The target is the bacterial thiamine biosynthesis protein ThiS.

Target sequence: MPTATIKLYSVLAQHLPPGAEKNTAPLQIDAATTVGGLIGSLNLPPQHCHLVLLNGVFVPPDARGSTPVRDGDALAIWPPVAGG

Starting nanobody, numbered sequentially along the chain: QVQLVESGGGLVQAGGSLRLSCAASGFTVRDNMNAWFRRAPGKEREFVAAIMAGSDITFYTDSVKGRFTISRDHAKNTVSLQMNSLRPEDTAVYYCATLLDSTDPMYWGQGTRVTVSA

Co-folded model of the target and the binder:
Amino acid sequence: MPTATIKLYSVLAQHLPPGAEKNTAPLQIDAATTVGGLIGSLNLPPQHCHLVLLNGVFVPPDARGSTPVRDGDALAIWPPVAGG
Amino acid sequence: QVQLVESGGGLVQAGGSLRLSCAASGFTVRDNMNAWFRRAPGKEREFVAAIMAGSDITFYTDSVKGRFTISRDHAKNTVSLQMNSLRPEDTAVYYCATLLDSTDPMYWGQGTRVTVSA
Repeated sequence: MPTATIKLYSVLAQHLPPGAEKNTAPLQIDAATTVGGLIGSLNLPPQHCHLVLLNGVFVPPDARGSTPVRDGDALAIWPPVAGG
Repeated sequence: QVQLVESGGGLVQAGGSLRLSCAASGFTVRDNMNAWFRRAPGKEREFVAAIMAGSDITFYTDSVKGRFTISRDHAKNTVSLQMNSLRPEDTAVYYCATLLDSTDPMYWGQGTRVTVSA
């Protein structure tokens, strides 16, 4: 099963699926999965998806809908402010 | 107009230290997330460190934890990266960056070159 690792920080951590450890959870993905698709399917508020890193590389807002997520990738997302 | 100007790069021997500085204009470093990225030859710009808006909470990529420190000076409107215990693998062009709004692109400086010799 293709899987990616999602890391959600601060207020975004409340959107992690059950079974997450700390700020990190595995997610099943497929050949059509994109960064924007995961943001949508996890119900992440777009205004809180500020720093978005795919394998440490910044993904700008206009590329998220077209940036694929592949088996073994790590996606990390921070909101604009720390806290909560 | 947003501008970021990095300085402080250079040639240093492994185990040495460098302090990078980023002069910011057109926004305040206190009120916005600020970051450093680096680009080694043949690679994309990769995350190094960030400091959160309105606080001193920081994040680092694993390979630099304990060696690098991001900080800011709100009076001078600068962001700094103190780099200690440098390794040849830290050789890269270092970019200062900021995100003003979650819908905006990342704003980048021109980069400053750091070369760490064995």

Everything said here about structures and binding comes from computed predictions, not from measurements.

Q: Binder residue I57, in CDR2, rests against the target's A82. What does I to T at position 57 do?

A: The mutant ranks better and becomes the current lead. T57 has no stable contact with the target, so the contacts do not explain the gain. Perhaps a small polar residue suits this edge of the interface.

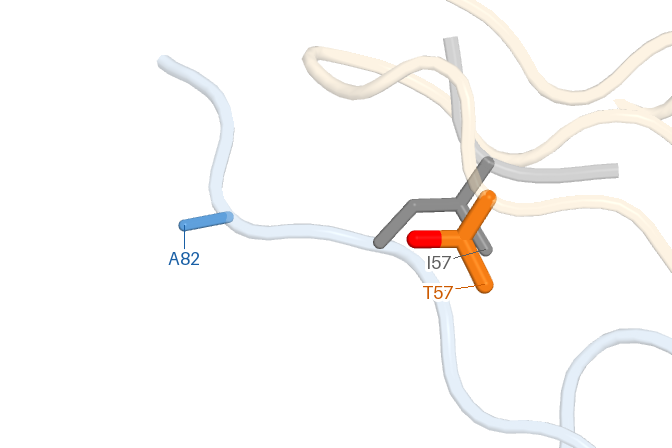
I to T at position 57 near target A82, with the old side chain gray, the new one orange and target residues blue. Each close-up shows one of several predicted models, with close polar atoms joined by dashes; a bond that most other predictions lack is treated as absent in the text.

Q: In CDR3, L100 only grazes the target's H50. How does L to N at position 100 fare?

A: It is strongly disfavored by the calculation and is dropped. N100 still grazes H50, but binder S102 loses a hydrogen bond to that histidine. Leucine may help hold the loop in shape.

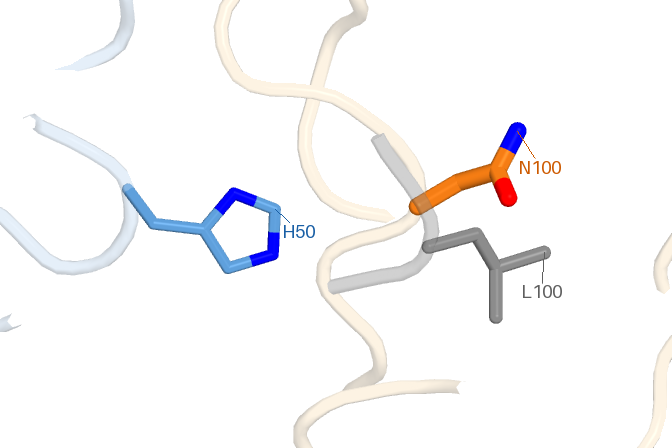
L to N at position 100, beside target H50.

Q: M106, also in CDR3, lies against the target's F58. What follows from M to Y at position 106?

A: This mutant ranks far worse, so M106 stays. The nanobody can no longer be placed reliably on the target. A flexible methionine may fit around F58 in a way that a rigid, bulkier ring cannot.

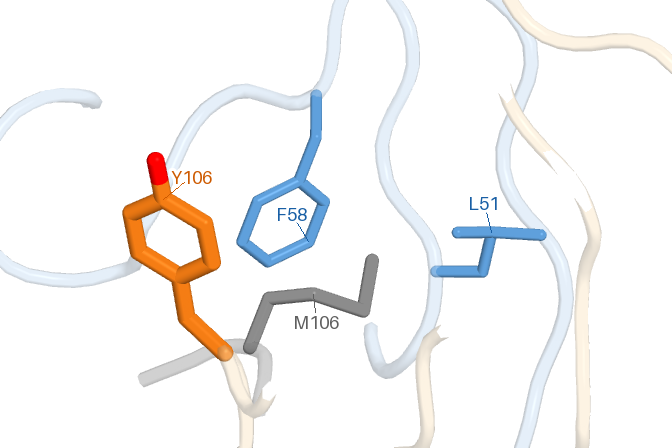
M to Y at position 106, overlaid on the earlier design's pose, with target L51 and F58.

Q: The CDR2 residue F59 meets the target's aromatic Y9 and W78. What about F to W at position 59?

A: Predicted affinity is about the same, and the current lead keeps F59. W59 touches the same partners, while binder M52 picks up contact with W78. The site seems to accept a larger ring without rewarding it.

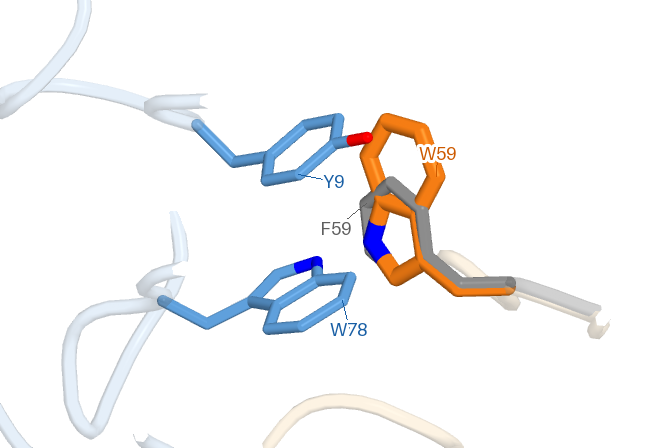
F to W at position 59, with target Y9 and W78.

Q: L99 in CDR3 nestles against target H50, L51 and F58, and its backbone forms a hydrogen bond to H50. What is the effect of L to G at position 99?

A: The calculation strongly disfavors it, and L99 remains. No dependable binding arrangement emerges. Glycine removes the side chain that covers this largely nonpolar patch, and probably loosens the loop as well.

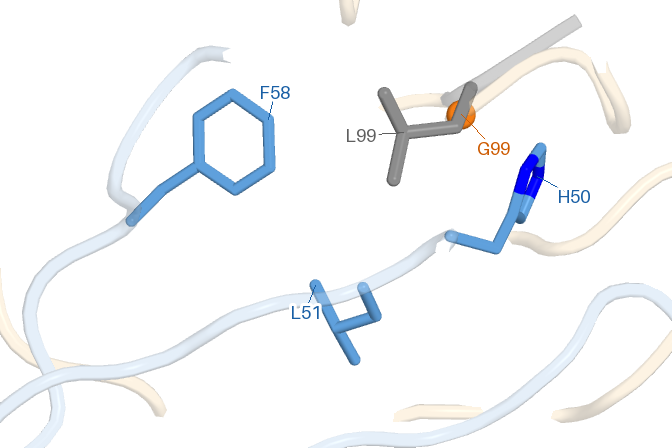
L to G at position 99, overlaid on the earlier design's pose, with target H50, L51 and F58.

Q: From CDR1, M33 reaches the target's H50 and L51. How does M to S at position 33 compare?

A: It ranks far worse and is discarded. The binder's placement becomes too uncertain to assign contacts. Serine is likely too short and polar to replace methionine's packing.

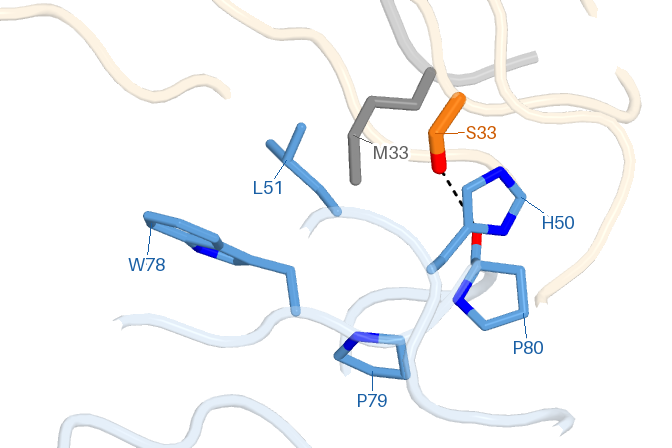
M to S at position 33, with target H50, L51, W78, P79 and P80.

Q: Binder F59 sits against target Y9 and W78. What happens with F to M at position 59?

A: Predicted affinity is lower, so F59 is retained. M59 keeps the contact with W78 but loses Y9. A broad, flat ring appears to span these aromatic residues better than a slender chain does.

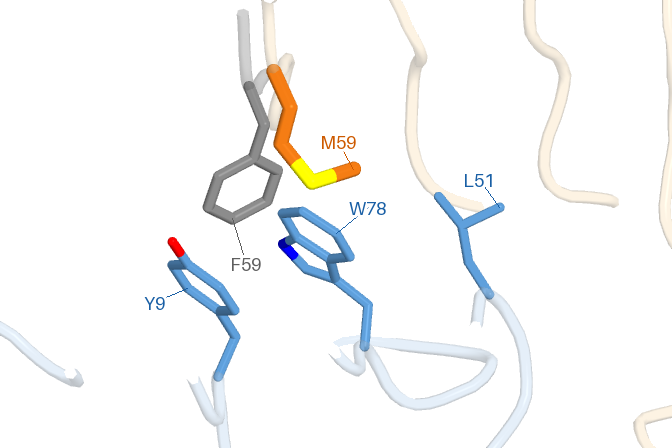
F to M at position 59, with target Y9, L51 and W78.

Q: S102 in CDR3 touches target Q47 and forms hydrogen bonds to its backbone and to target H50. Where does S to N at position 102 rank?

A: It ranks worse, and serine stays. N102 still touches Q47, but trades those hydrogen bonds for a bond to the backbone of target P46. The longer amide probably misses the geometry that the short hydroxyl satisfies.

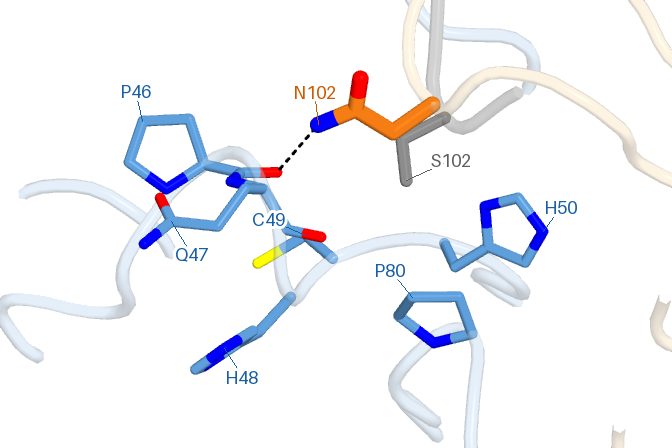
S to N at position 102, with target residues including P46, Q47 and H50.

Q: A53 in CDR2 makes only faint contact with the target's V81. What comes of A to G at position 53?

A: The substitution is disfavored by the calculation and is not kept. G53 gains a hydrogen bond between its backbone and that of target P80, so the contacts do not account for the decline. Extra loop flexibility may cost more than the bond returns.

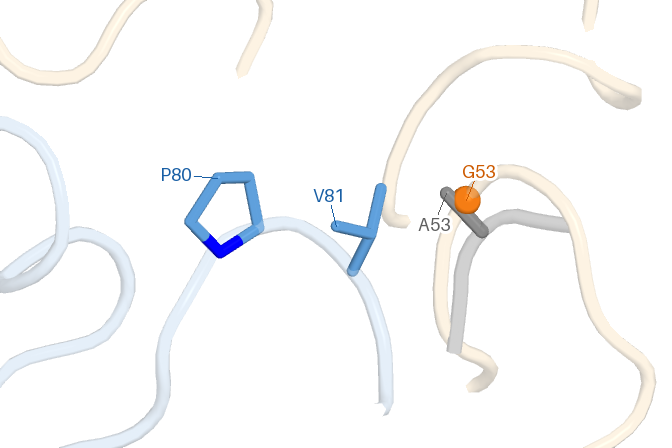
A to G at position 53, near target P80 and V81.

Q: Binder L99 covers target H50, L51 and F58, with a backbone hydrogen bond to H50. How does L to W at position 99 turn out?

A: Predicted affinity is much lower, and leucine is kept. W99 touches the same residues and binder M33 gains contact with target W78, but H50 loses its hydrogen bonds with both the position 99 backbone and binder S102. The large ring probably displaces CDR3. Together with the glycine mutant, this suggests a site that needs filling but has limited room.

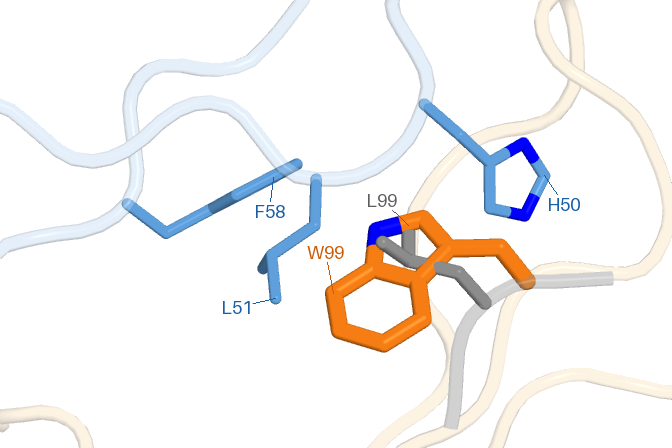
L to W at position 99, with target H50, L51 and F58.

Q: In the current lead, the CDR2 residue M52 leans on the target's V81. What does M to F at position 52 bring?

A: It is favored by the calculation, and F52 joins T57 in the current lead. The ring contacts target L51 and W78 instead of V81, while binder M33 loses contact with target H50. Covering this hydrophobic strand surface with an aromatic ring plausibly outweighs those losses.

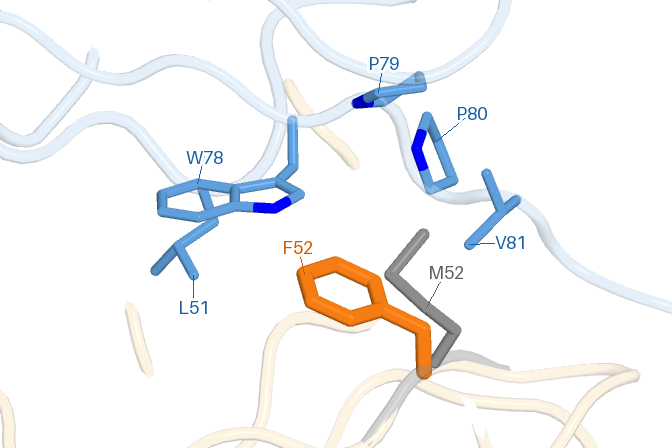
M to F at position 52, with target L51, W78, P79, P80 and V81.

Q: Binder M33 now rests on the target's L51. What is the result of M to I at position 33?

A: The ranking is essentially unchanged, and M33 stays. I33 touches target H50 and P80 instead, and binder S102 loses its hydrogen bonds to H50 and the target's Q47 backbone. New packing by a similarly sized hydrophobic residue may offset the lost bonds.

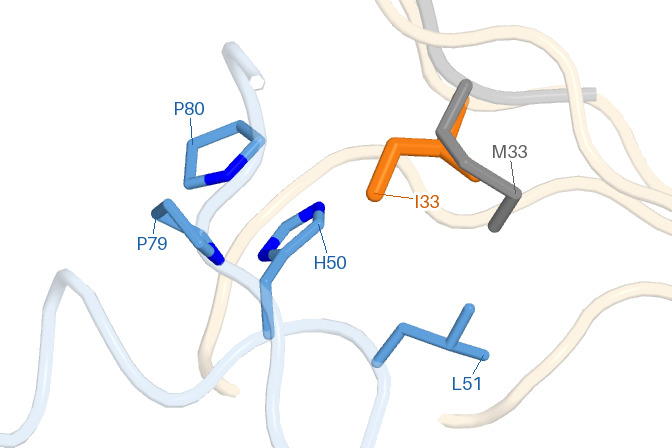
M to I at position 33, with target H50, L51, P79 and P80.

Q: With F52 in place, binder L100 still only brushes target H50. How does L to N at position 100 do in this setting?

A: It ranks worse and is again set aside. N100 stays at the fringe of H50, while binder M33 loses contact with target L51. Both mutants at this position disturb a contact elsewhere, which suggests a supporting role for leucine.

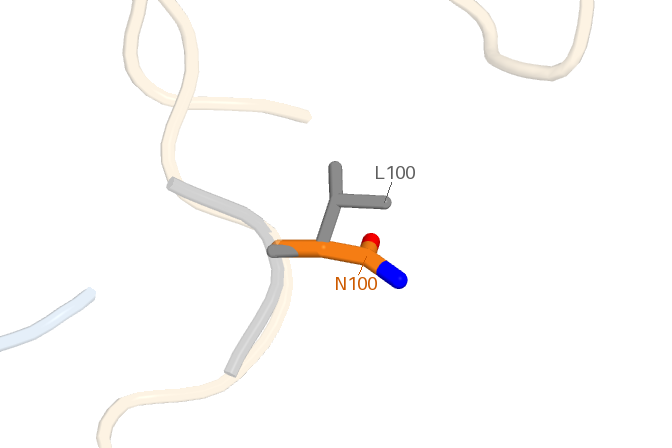
L to N at position 100, with no target residue near enough to draw.

Q: Back in CDR1, where M33 contacts target L51, what does M to Y at position 33 do?

A: Predicted affinity is far lower, so methionine remains. Y33 touches both H50 and L51 on the target, and the contacts alone give no explanation. With serine also disfavored and isoleucine tolerated, the position seems to need a medium-sized nonpolar side chain.

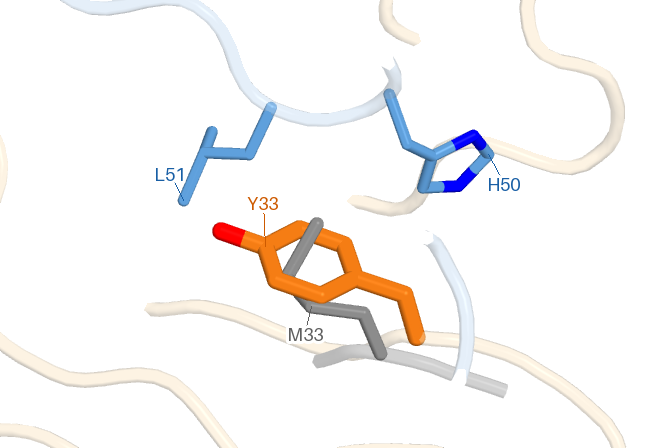
M to Y at position 33, with target H50 and L51.

Q: Binder F59 still spans target Y9 and W78, and now shares W78 with binder F52. How does F to M at position 59 fare here?

A: The calculation disfavors it, leaving the current lead unchanged. M59 again holds W78 and loses Y9. A new hydrogen bond from binder S55 to the backbone of target A82 apparently does not make up for the missing ring.

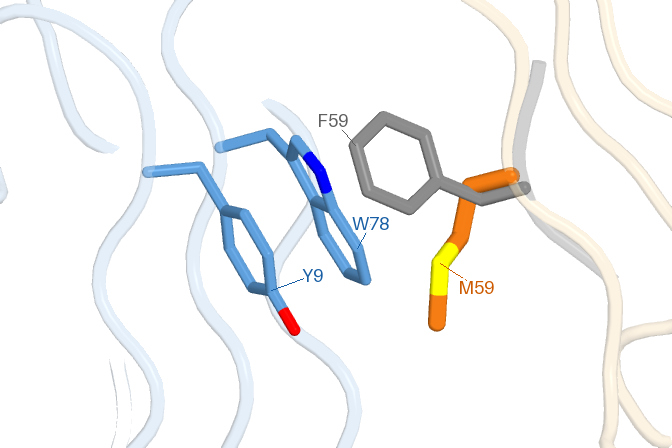
F to M at position 59, beside target Y9 and W78.

Q: Binder F52 lies across the target's L51 and W78. What happens with F to S at position 52?

A: The mutant ranks far worse, and F52 is kept. S52 only skims target P80 and A82, and binder S102 loses its hydrogen bonds to target Q47 and H50. Binder M33 regains H50, and binder A53 forms a backbone hydrogen bond with P80. These gains seem a poor exchange for the ring's hydrophobic cover and the lost bonds.

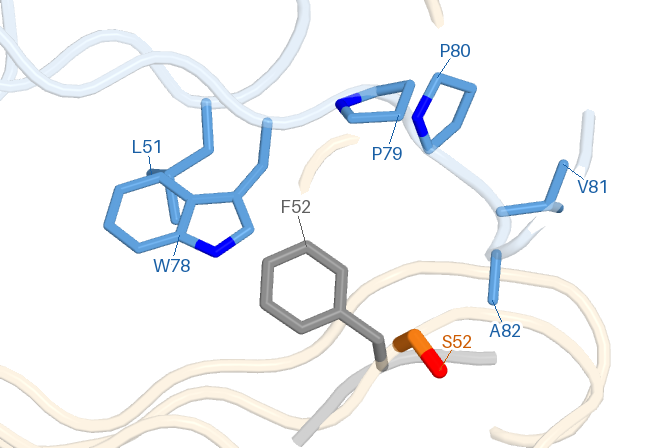
F to S at position 52, with target residues including L51, W78, P80 and A82.

Q: D104 in CDR3 makes glancing contact with the target's P61. What is the effect of D to G at position 104?

A: Predicted affinity is higher, and G104 enters the current lead. Its contact with P61 is just as marginal, so direct contacts do not explain the gain. Glycine may ease a turn in the loop, or remove a charge that has no partner on the target.

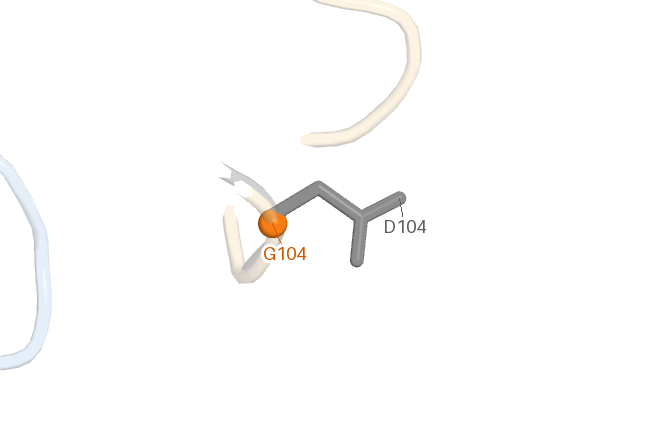
D to G at position 104, with no target residue near enough to draw.

The best design overall combines I to T at position 57, M to F at position 52 and D to G at position 104. It ranks far better than the starting nanobody, and its interface is predicted with confidence.

Final sequence: QVQLVESGGGLVQAGGSLRLSCAASGFTVRDNMNAWFRRAPGKEREFVAAIFAGSDTTFYTDSVKGRFTISRDHAKNTVSLQMNSLRPEDTAVYYCATLLDSTGPMYWGQGTRVTVSA

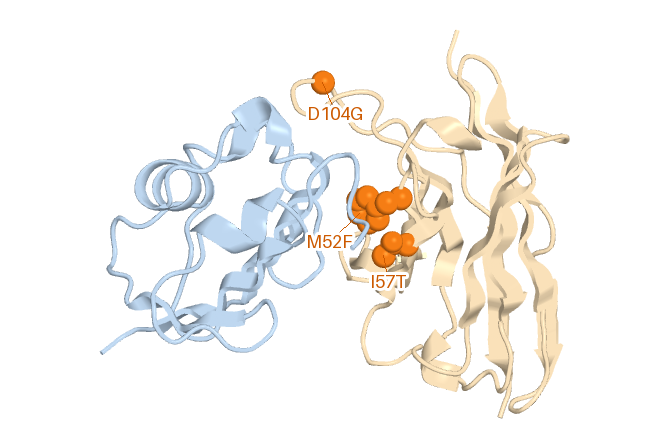
The final complex, with the target pale blue, the binder pale orange and the side chains that differ from the start as orange spheres.

Against ThiS, the predictions favor a binder that covers target H50, L51, F58 and W78 with well-fitted hydrophobic side chains. On the binder, that means phenylalanine at 52, an aromatic ring at 59 that also reaches target Y9, leucine at 99, methionine at 106, and methionine or isoleucine at 33. Serine is preferred at 102, where it forms hydrogen bonds to target H50 and the Q47 backbone. Framework residues F37, E44 and F47 extend the interface over target L53, G56, V57 and F58, though no mutant tests them.

At the binder's margins, the calculation favors T57, G104, L100 and A53, despite their scant contact with the target. It disfavors very small residues at 33, 52 and 99, the bulky rings tried at 33, 99 and 106, methionine at 59, and asparagine at 100 or 102. In these predictions, a new hydrogen bond does not appear to repay the loss of a well-placed aromatic ring.